Q: The target is a dinitrogenase iron-molybdenum cofactor biosynthesis protein from Synergistales: MRSYIAVPSDGRSEGDPVSERFARASYFLLFDEEGTLQQVIENKAKEAGHGAGGRAVQELSRQGVSVVLAPRVGPKAQGALDAAGIKFSEVTLPITCERAVREYIKQRS

The starting binder is a nanobody: QVQLQESGGGLVQAGGSLRLSCAVSGIDFSRYNFYWYRQAPGKQRELVAIISPTGLTSYADSAKGRFTISRDNTKNTVYLQMDNLKPEDTAVYYCNASRSSYGYWGQGTQVTVSS

Modelled complex:
Amino acid sequence: MRSYIAVPSDGRSEGDPVSERFARASYFLLFDEEGTLQQVIENKAKEAGHGAGGRAVQELSRQGVSVVLAPRVGPKAQGALDAAGIKFSEVTLPITCERAVREYIKQRS
Amino acid sequence: QVQLQESGGGLVQAGGSLRLSCAVSGIDFSRYNFYWYRQAPGKQRELVAIISPTGLTSYADSAKGRFTISRDNTKNTVYLQMDNLKPEDTAVYYCNASRSSYGYWGQGTQVTVSS
């Protein structure tokens, strides 16, 4: 069963910083439950005039994302996450994508 | 042998500026993330800024808008420009090079901001 942790970034590497923006980030980095980077997807929704957050969430849902780690999400993105059954977990910047995932995994018990 | 040498600290009045430097040798500089941390007496070390190999940056809220991290790959040097300094910025500032689970620390440079 797929269960990915998604992290927004403007870089493709797990060592790149988590983006300040969820819906307008250039990429989503998808990590498995063990904290291993499995996929980097380009966020084509970032160019939408409206609904970028909802479109981003639709793509993440299709990919089997169960949780998003970001510093914040907009109200429309939060609504879309709730509707898709995707959790939002807040991270504090500055942090790299891999570090954010590692800390999230350690803290869920 | 990996060496990170911080410099540029000192005593400055509130509202002033300092530029910290971190000279790096012994690693492939272009492949590492660099970090500036700071630690005030009696407090835990906190991460202030990150710069990735491609120049992407992230800042703590306390630094955002006042501090700028940068890197010069030709000089193997990382900088922290600190503007509009406040007494609460008083700390030892440490440079850190990190890649995956590896990390190297500098010895620190003292920044003291007087009111």

Where do they meet?

A: The target's site spans loop residues between Asp10 and Glu20, another loop from Leu93 to Thr96, and helical Glu98, Arg99 and Arg102. The binder's CDR2 lies against the loops, while its framework Leu47 touches target Pro94 and its Lys64 forms a salt bridge with target Glu20. Numbering is sequential along each chain. All structures and binding effects here are predictions, so experiments might show otherwise.

Q: Does Ile50→Val/Ser58→Tyr disrupt the binder's association with the target?

A: Yes, predicted association is severely disrupted. In CDR2, Ile50 rests on target Pro94 and Ile95, and Ser58 on target Pro17 and Pro94. The candidate has no reliable pose. Valine may leave a gap, or tyrosine may crowd the prolines.

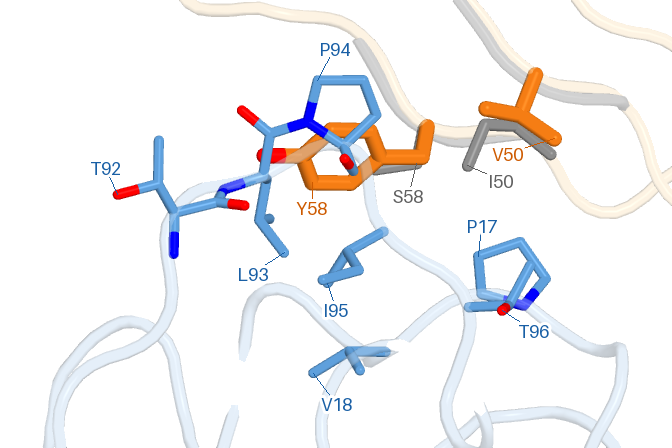
Ile50→Val/Ser58→Tyr is overlaid on the earlier pose, with old side chains gray, new ones orange, and target residues, including Pro17, Pro94 and Ile95, blue. The close-ups each come from a single predicted structure, whose polar contacts are dashed; the text goes by what most predictions agree on, which may be fewer bonds.

Q: Can you tell me whether Leu56→Asn damages the interface?

A: No, predicted binding holds, though the swap isn't kept. CDR2's Leu56 lies against target Asp10, Asp16 and Pro17. Similarly sized asparagine still meets Asp10 and Pro17 and hydrogen-bonds to Asp16, apparently an even trade.

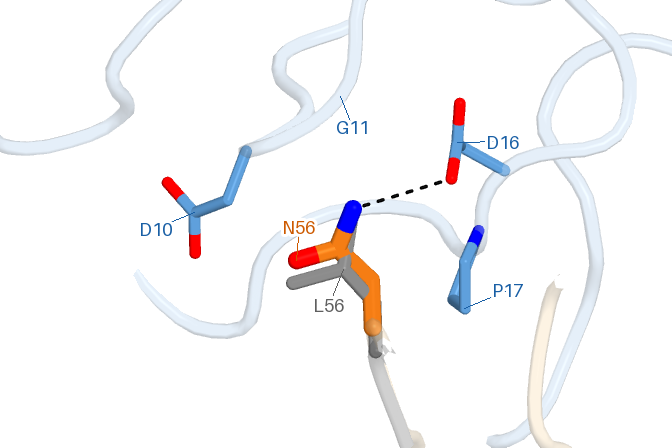
Leu56→Asn appears beside target Asp10, Asp16 and Pro17.

Q: Will Asn33→Ala let the binder engage more strongly?

A: No, far less strongly in the prediction. CDR1's Asn33 hydrogen-bonds to the backbone of target Gly15. With alanine, perhaps too short to reach that residue, the binder cannot be placed confidently.

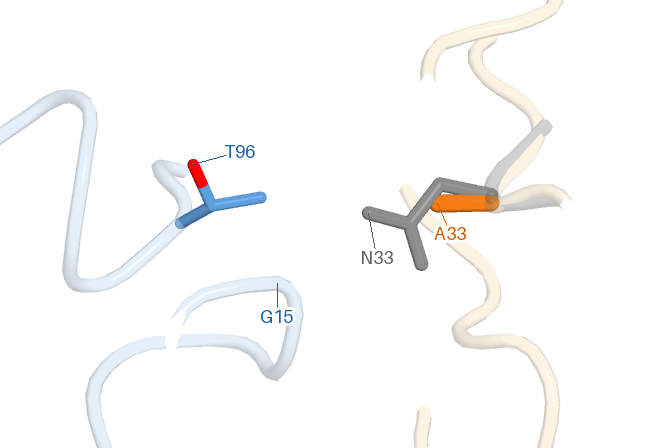
Asn33→Ala appears with target Gly15 and Thr96.

Q: How does the Tyr35→Leu candidate compare with the best design so far?

A: It is predicted to bind much more weakly than the starting design. CDR1's Tyr35 only grazes target Thr96, yet leucine leaves the pose uncertain. That slight contact doesn't explain the loss.

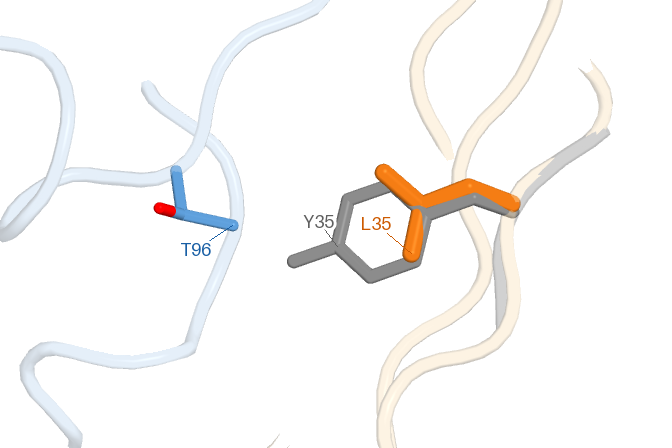
Tyr35→Leu appears with target Thr96.

Q: Is binding lost with Ser52→Leu/Ser58→Met?

A: Yes, modelled binding declines sharply, with no dependable pose. Leucine cannot reproduce the hydrogen bond from CDR2's Ser52 to target Asp16, and methionine may be too long beside the target prolines. Either could be responsible.

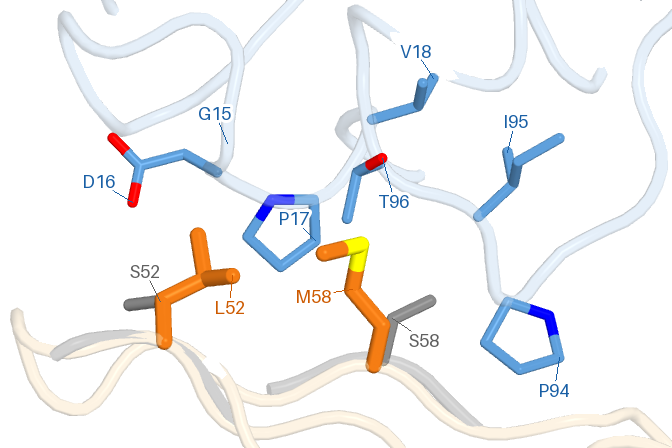
Ser52→Leu/Ser58→Met is overlaid on the earlier pose near target Asp16, Pro17 and Pro94.

Q: Does Ser58→Asp make a better or a worse binder?

A: A much worse one, as computed. Serine fits against target Pro17 and Pro94, whereas aspartate yields no convincing complex. Burying a charge against those nonpolar rings may be costly.

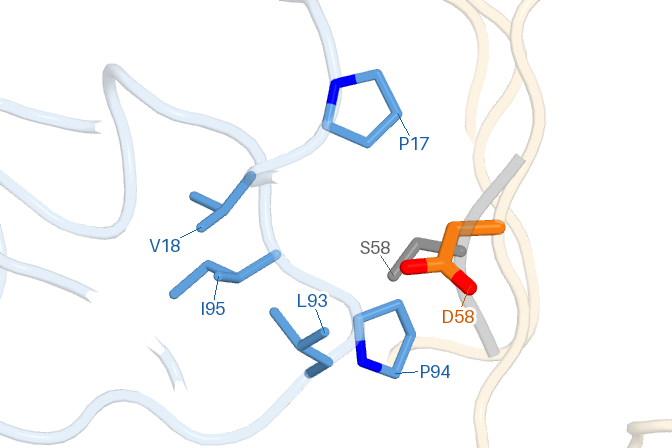
Ser58→Asp appears with target Pro17 and Pro94.

Q: Does Tyr35→Thr/Leu56→Phe disrupt association?

A: Yes, modelled association suffers badly, and the pose becomes unreliable. The swaps remove a ring near target Thr96 and add one where leucine meets target Asp10, Asp16 and Pro17. Their effects can't be separated.

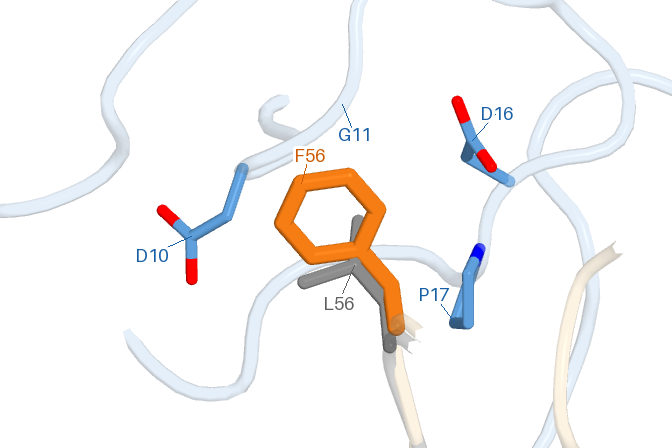
Leu56→Phe appears with target Asp10, Asp16 and Pro17.

Q: Would Ser58→Ala damage the interface?

A: Yes, binding is expected to suffer greatly. Removing just the hydroxyl beside target Pro17 and Pro94 leaves no trustworthy pose. It may support the binder's local shape, but the contacts don't establish why it matters.

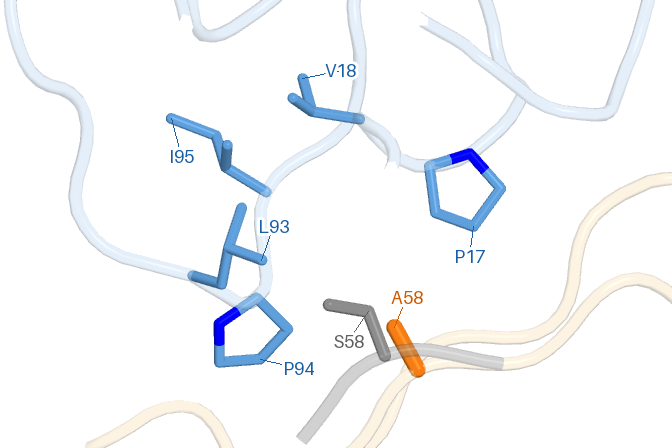
Ser58→Ala appears with target Pro17 and Pro94.

Q: Will Thr54→Asn let the binder engage more strongly?

A: Yes, more strongly in the model, and the swap is carried forward. Both residues only brush target Asp16 from CDR2, but binder Ser52 now nestles against Asp16 besides hydrogen-bonding to it. The loop may be settling more closely.

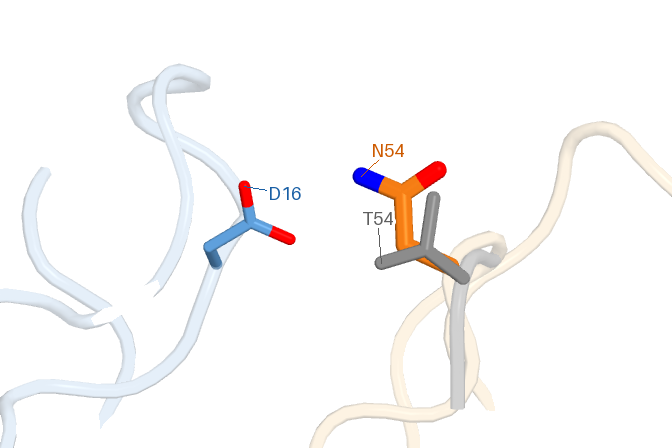
Thr54→Asn appears with target Asp16.

Q: How does Leu56→Ile/Ser58→Pro compare with the best design so far?

A: Its predicted binding is far weaker. Packing against target Asp10, Asp16, Pro17 and Pro94 gives way to an uncertain pose. Proline may distort CDR2's backbone, or isoleucine's branching may fit poorly.

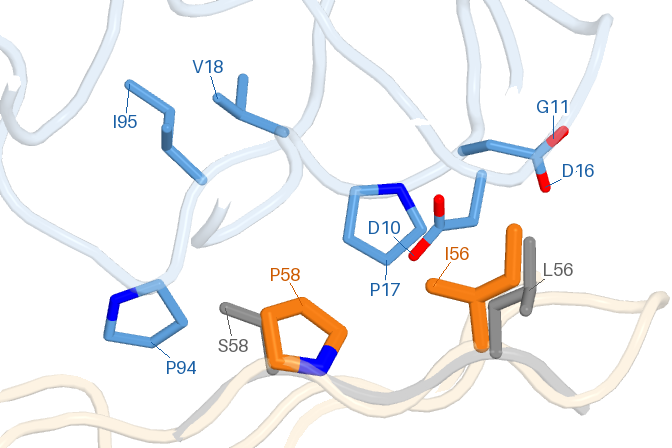
Leu56→Ile/Ser58→Pro is overlaid on the earlier pose near target Asp10, Asp16, Pro17 and Pro94.

Q: Is binding lost with Ile50→Pro/Thr57→Val?

A: Yes, computed binding falls steeply. Binder Ile50 covers target Pro94 and Ile95, while Thr57 in CDR2 only skims target Pro17. The candidate finds no clear placement, possibly because proline sacrifices both hydrophobic reach and a backbone hydrogen-bond donor, though valine may contribute.

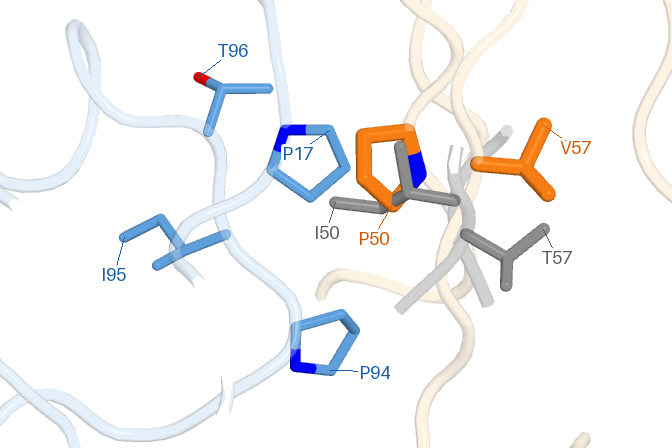
Ile50→Pro/Thr57→Val appears with target Pro17, Pro94 and Ile95.

Q: Does Asn33→Ile/Pro53→Ser make a better or a worse binder?

A: A better one by prediction, and both swaps stay. Binder Ile33 packs against target Gly15 in place of the hydrogen bond, and binder Tyr35 gains a hydrogen bond to target Arg99. Filling the space at 33 may matter more than polarity. Neither residue at CDR2 position 53 has a steady target contact, but that swap could help indirectly.

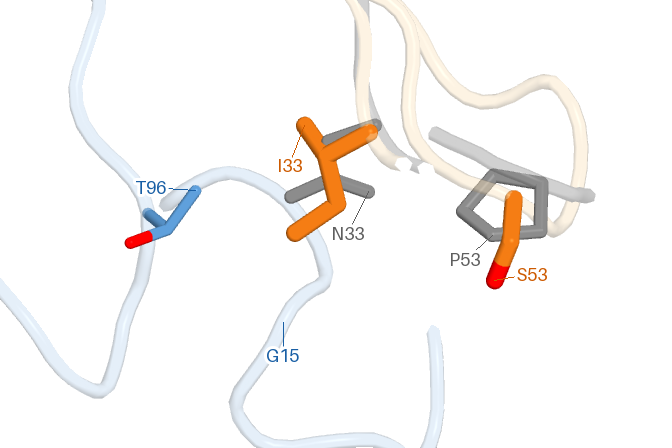
Asn33→Ile/Pro53→Ser appears with target Gly15 and Thr96.

Q: Does Ile50→Trp/Ser52→Tyr disrupt association?

A: Yes, heavily, according to the model. Binder Ile50 now sits against target Pro94, Ile95 and Thr96, and Ser52 hydrogen-bonds to target Asp16. Two large rings probably overfill these spaces, and no credible pose emerges.

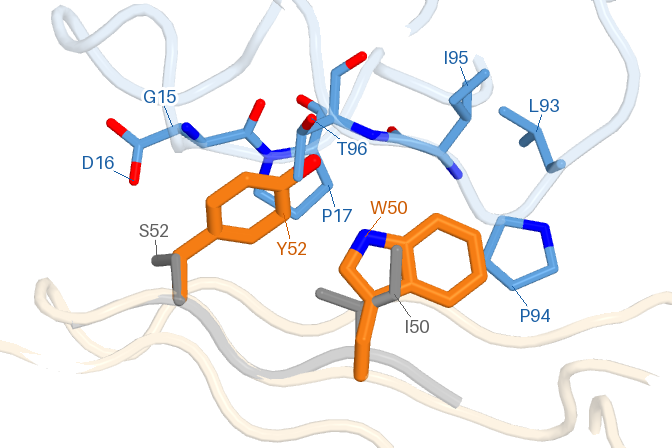
Ile50→Trp/Ser52→Tyr is overlaid on the earlier pose near target Asp16, Pro94, Ile95 and Thr96.

Q: Would Leu56→Gly/Tyr102→Leu damage the interface?

A: Yes, predicted binding suffers greatly. Binder Leu56 leans on target Asp16 and Pro17, whereas glycine hardly reaches Pro17. CDR3 position 102 has no lasting target contact either way, so lost packing at 56 is the likelier, though unproven, cause.

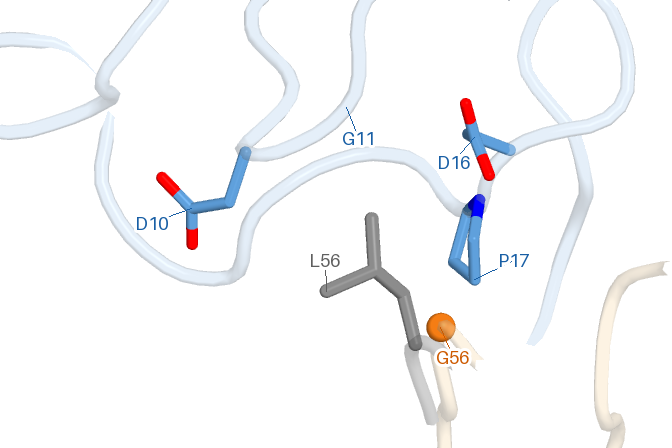
Leu56→Gly appears with target Asp10, Asp16 and Pro17.

Q: Will Ser101→Arg let the binder engage more strongly?

A: No, about as strongly in the prediction, so the best design so far stands. Neither serine nor arginine at this CDR3 position touches the target consistently.

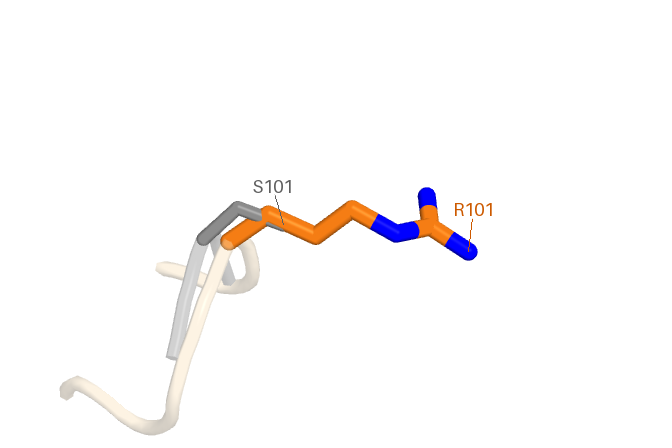
Ser101→Arg appears with no target residue near enough to draw.

Q: How does the Ser98→Glu candidate compare?

A: It is predicted to bind more tightly and becomes the best design so far. CDR3's Ser98 scarcely reaches target Arg99. Glutamate, longer and negatively charged, forms a salt bridge with it, which plausibly explains the gain.

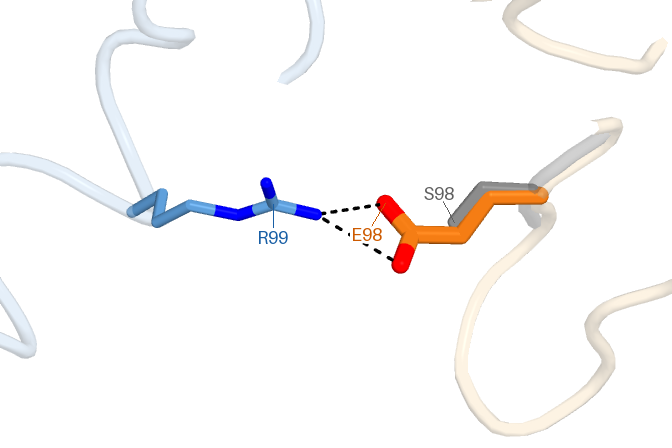
Ser98→Glu appears with target Arg99.

Q: Is binding lost with Ser101→Arg/Tyr102→Lys?

A: No, predicted binding improves, and both swaps are kept. Where serine has no steady contact, binder Arg101 forms a salt bridge with target Glu98 and lies against target Arg102, despite their like charges. Binder position 102 still has no stable partner. Since Ser101→Arg alone changes little in the earlier design, it may need the binder's Glu98, its Lys102 or both.

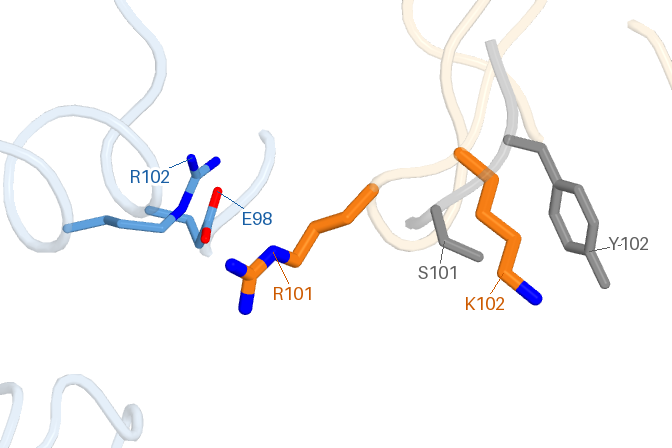
Ser101→Arg/Tyr102→Lys appears with target Glu98 and Arg102.

Q: Which design is best overall?

A: The one carrying Asn33→Ile/Pro53→Ser/Thr54→Asn/Ser98→Glu/Ser101→Arg/Tyr102→Lys, which has a confidently modelled interface and is predicted to bind far better than the start: QVQLQESGGGLVQAGGSLRLSCAVSGIDFSRYIFYWYRQAPGKQRELVAIISSNGLTSYADSAKGRFTISRDNTKNTVYLQMDNLKPEDTAVYYCNAERSRKGYWGQGTQVTVSS

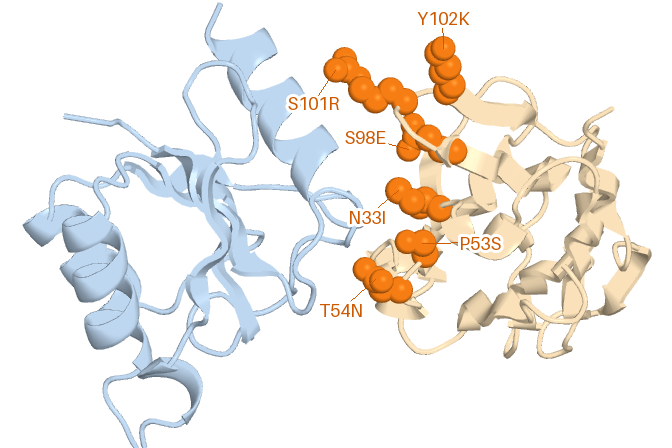
The whole final complex shows the target in pale blue, the binder in pale orange and the changed side chains as orange spheres.

Q: What does this target want from a binder?

A: Along the target's loops, the predictions favor a close fit. That means aliphatic Leu47 and Ile50 against target Pro94, Ile33 against target Gly15, and a medium-sized leucine or asparagine at 56. Compact, polar Ser52 and Asn54 both hydrogen-bond to target Asp16 in the final design, and positive Lys64 pairs with target Glu20.

At the helix, they favor complementary charges and hydrogen bonds. Binder Glu98, Tyr35 and framework Tyr37 converge on target Arg99, while binder Arg101 meets target Glu98.

They argue against replacing binder Ser58 or Tyr35, or shrinking position 33 to alanine. Bulky residues at 50 and 52, proline at 50 and glycine at 56 also look unfavorable, though that evidence comes only from paired swaps.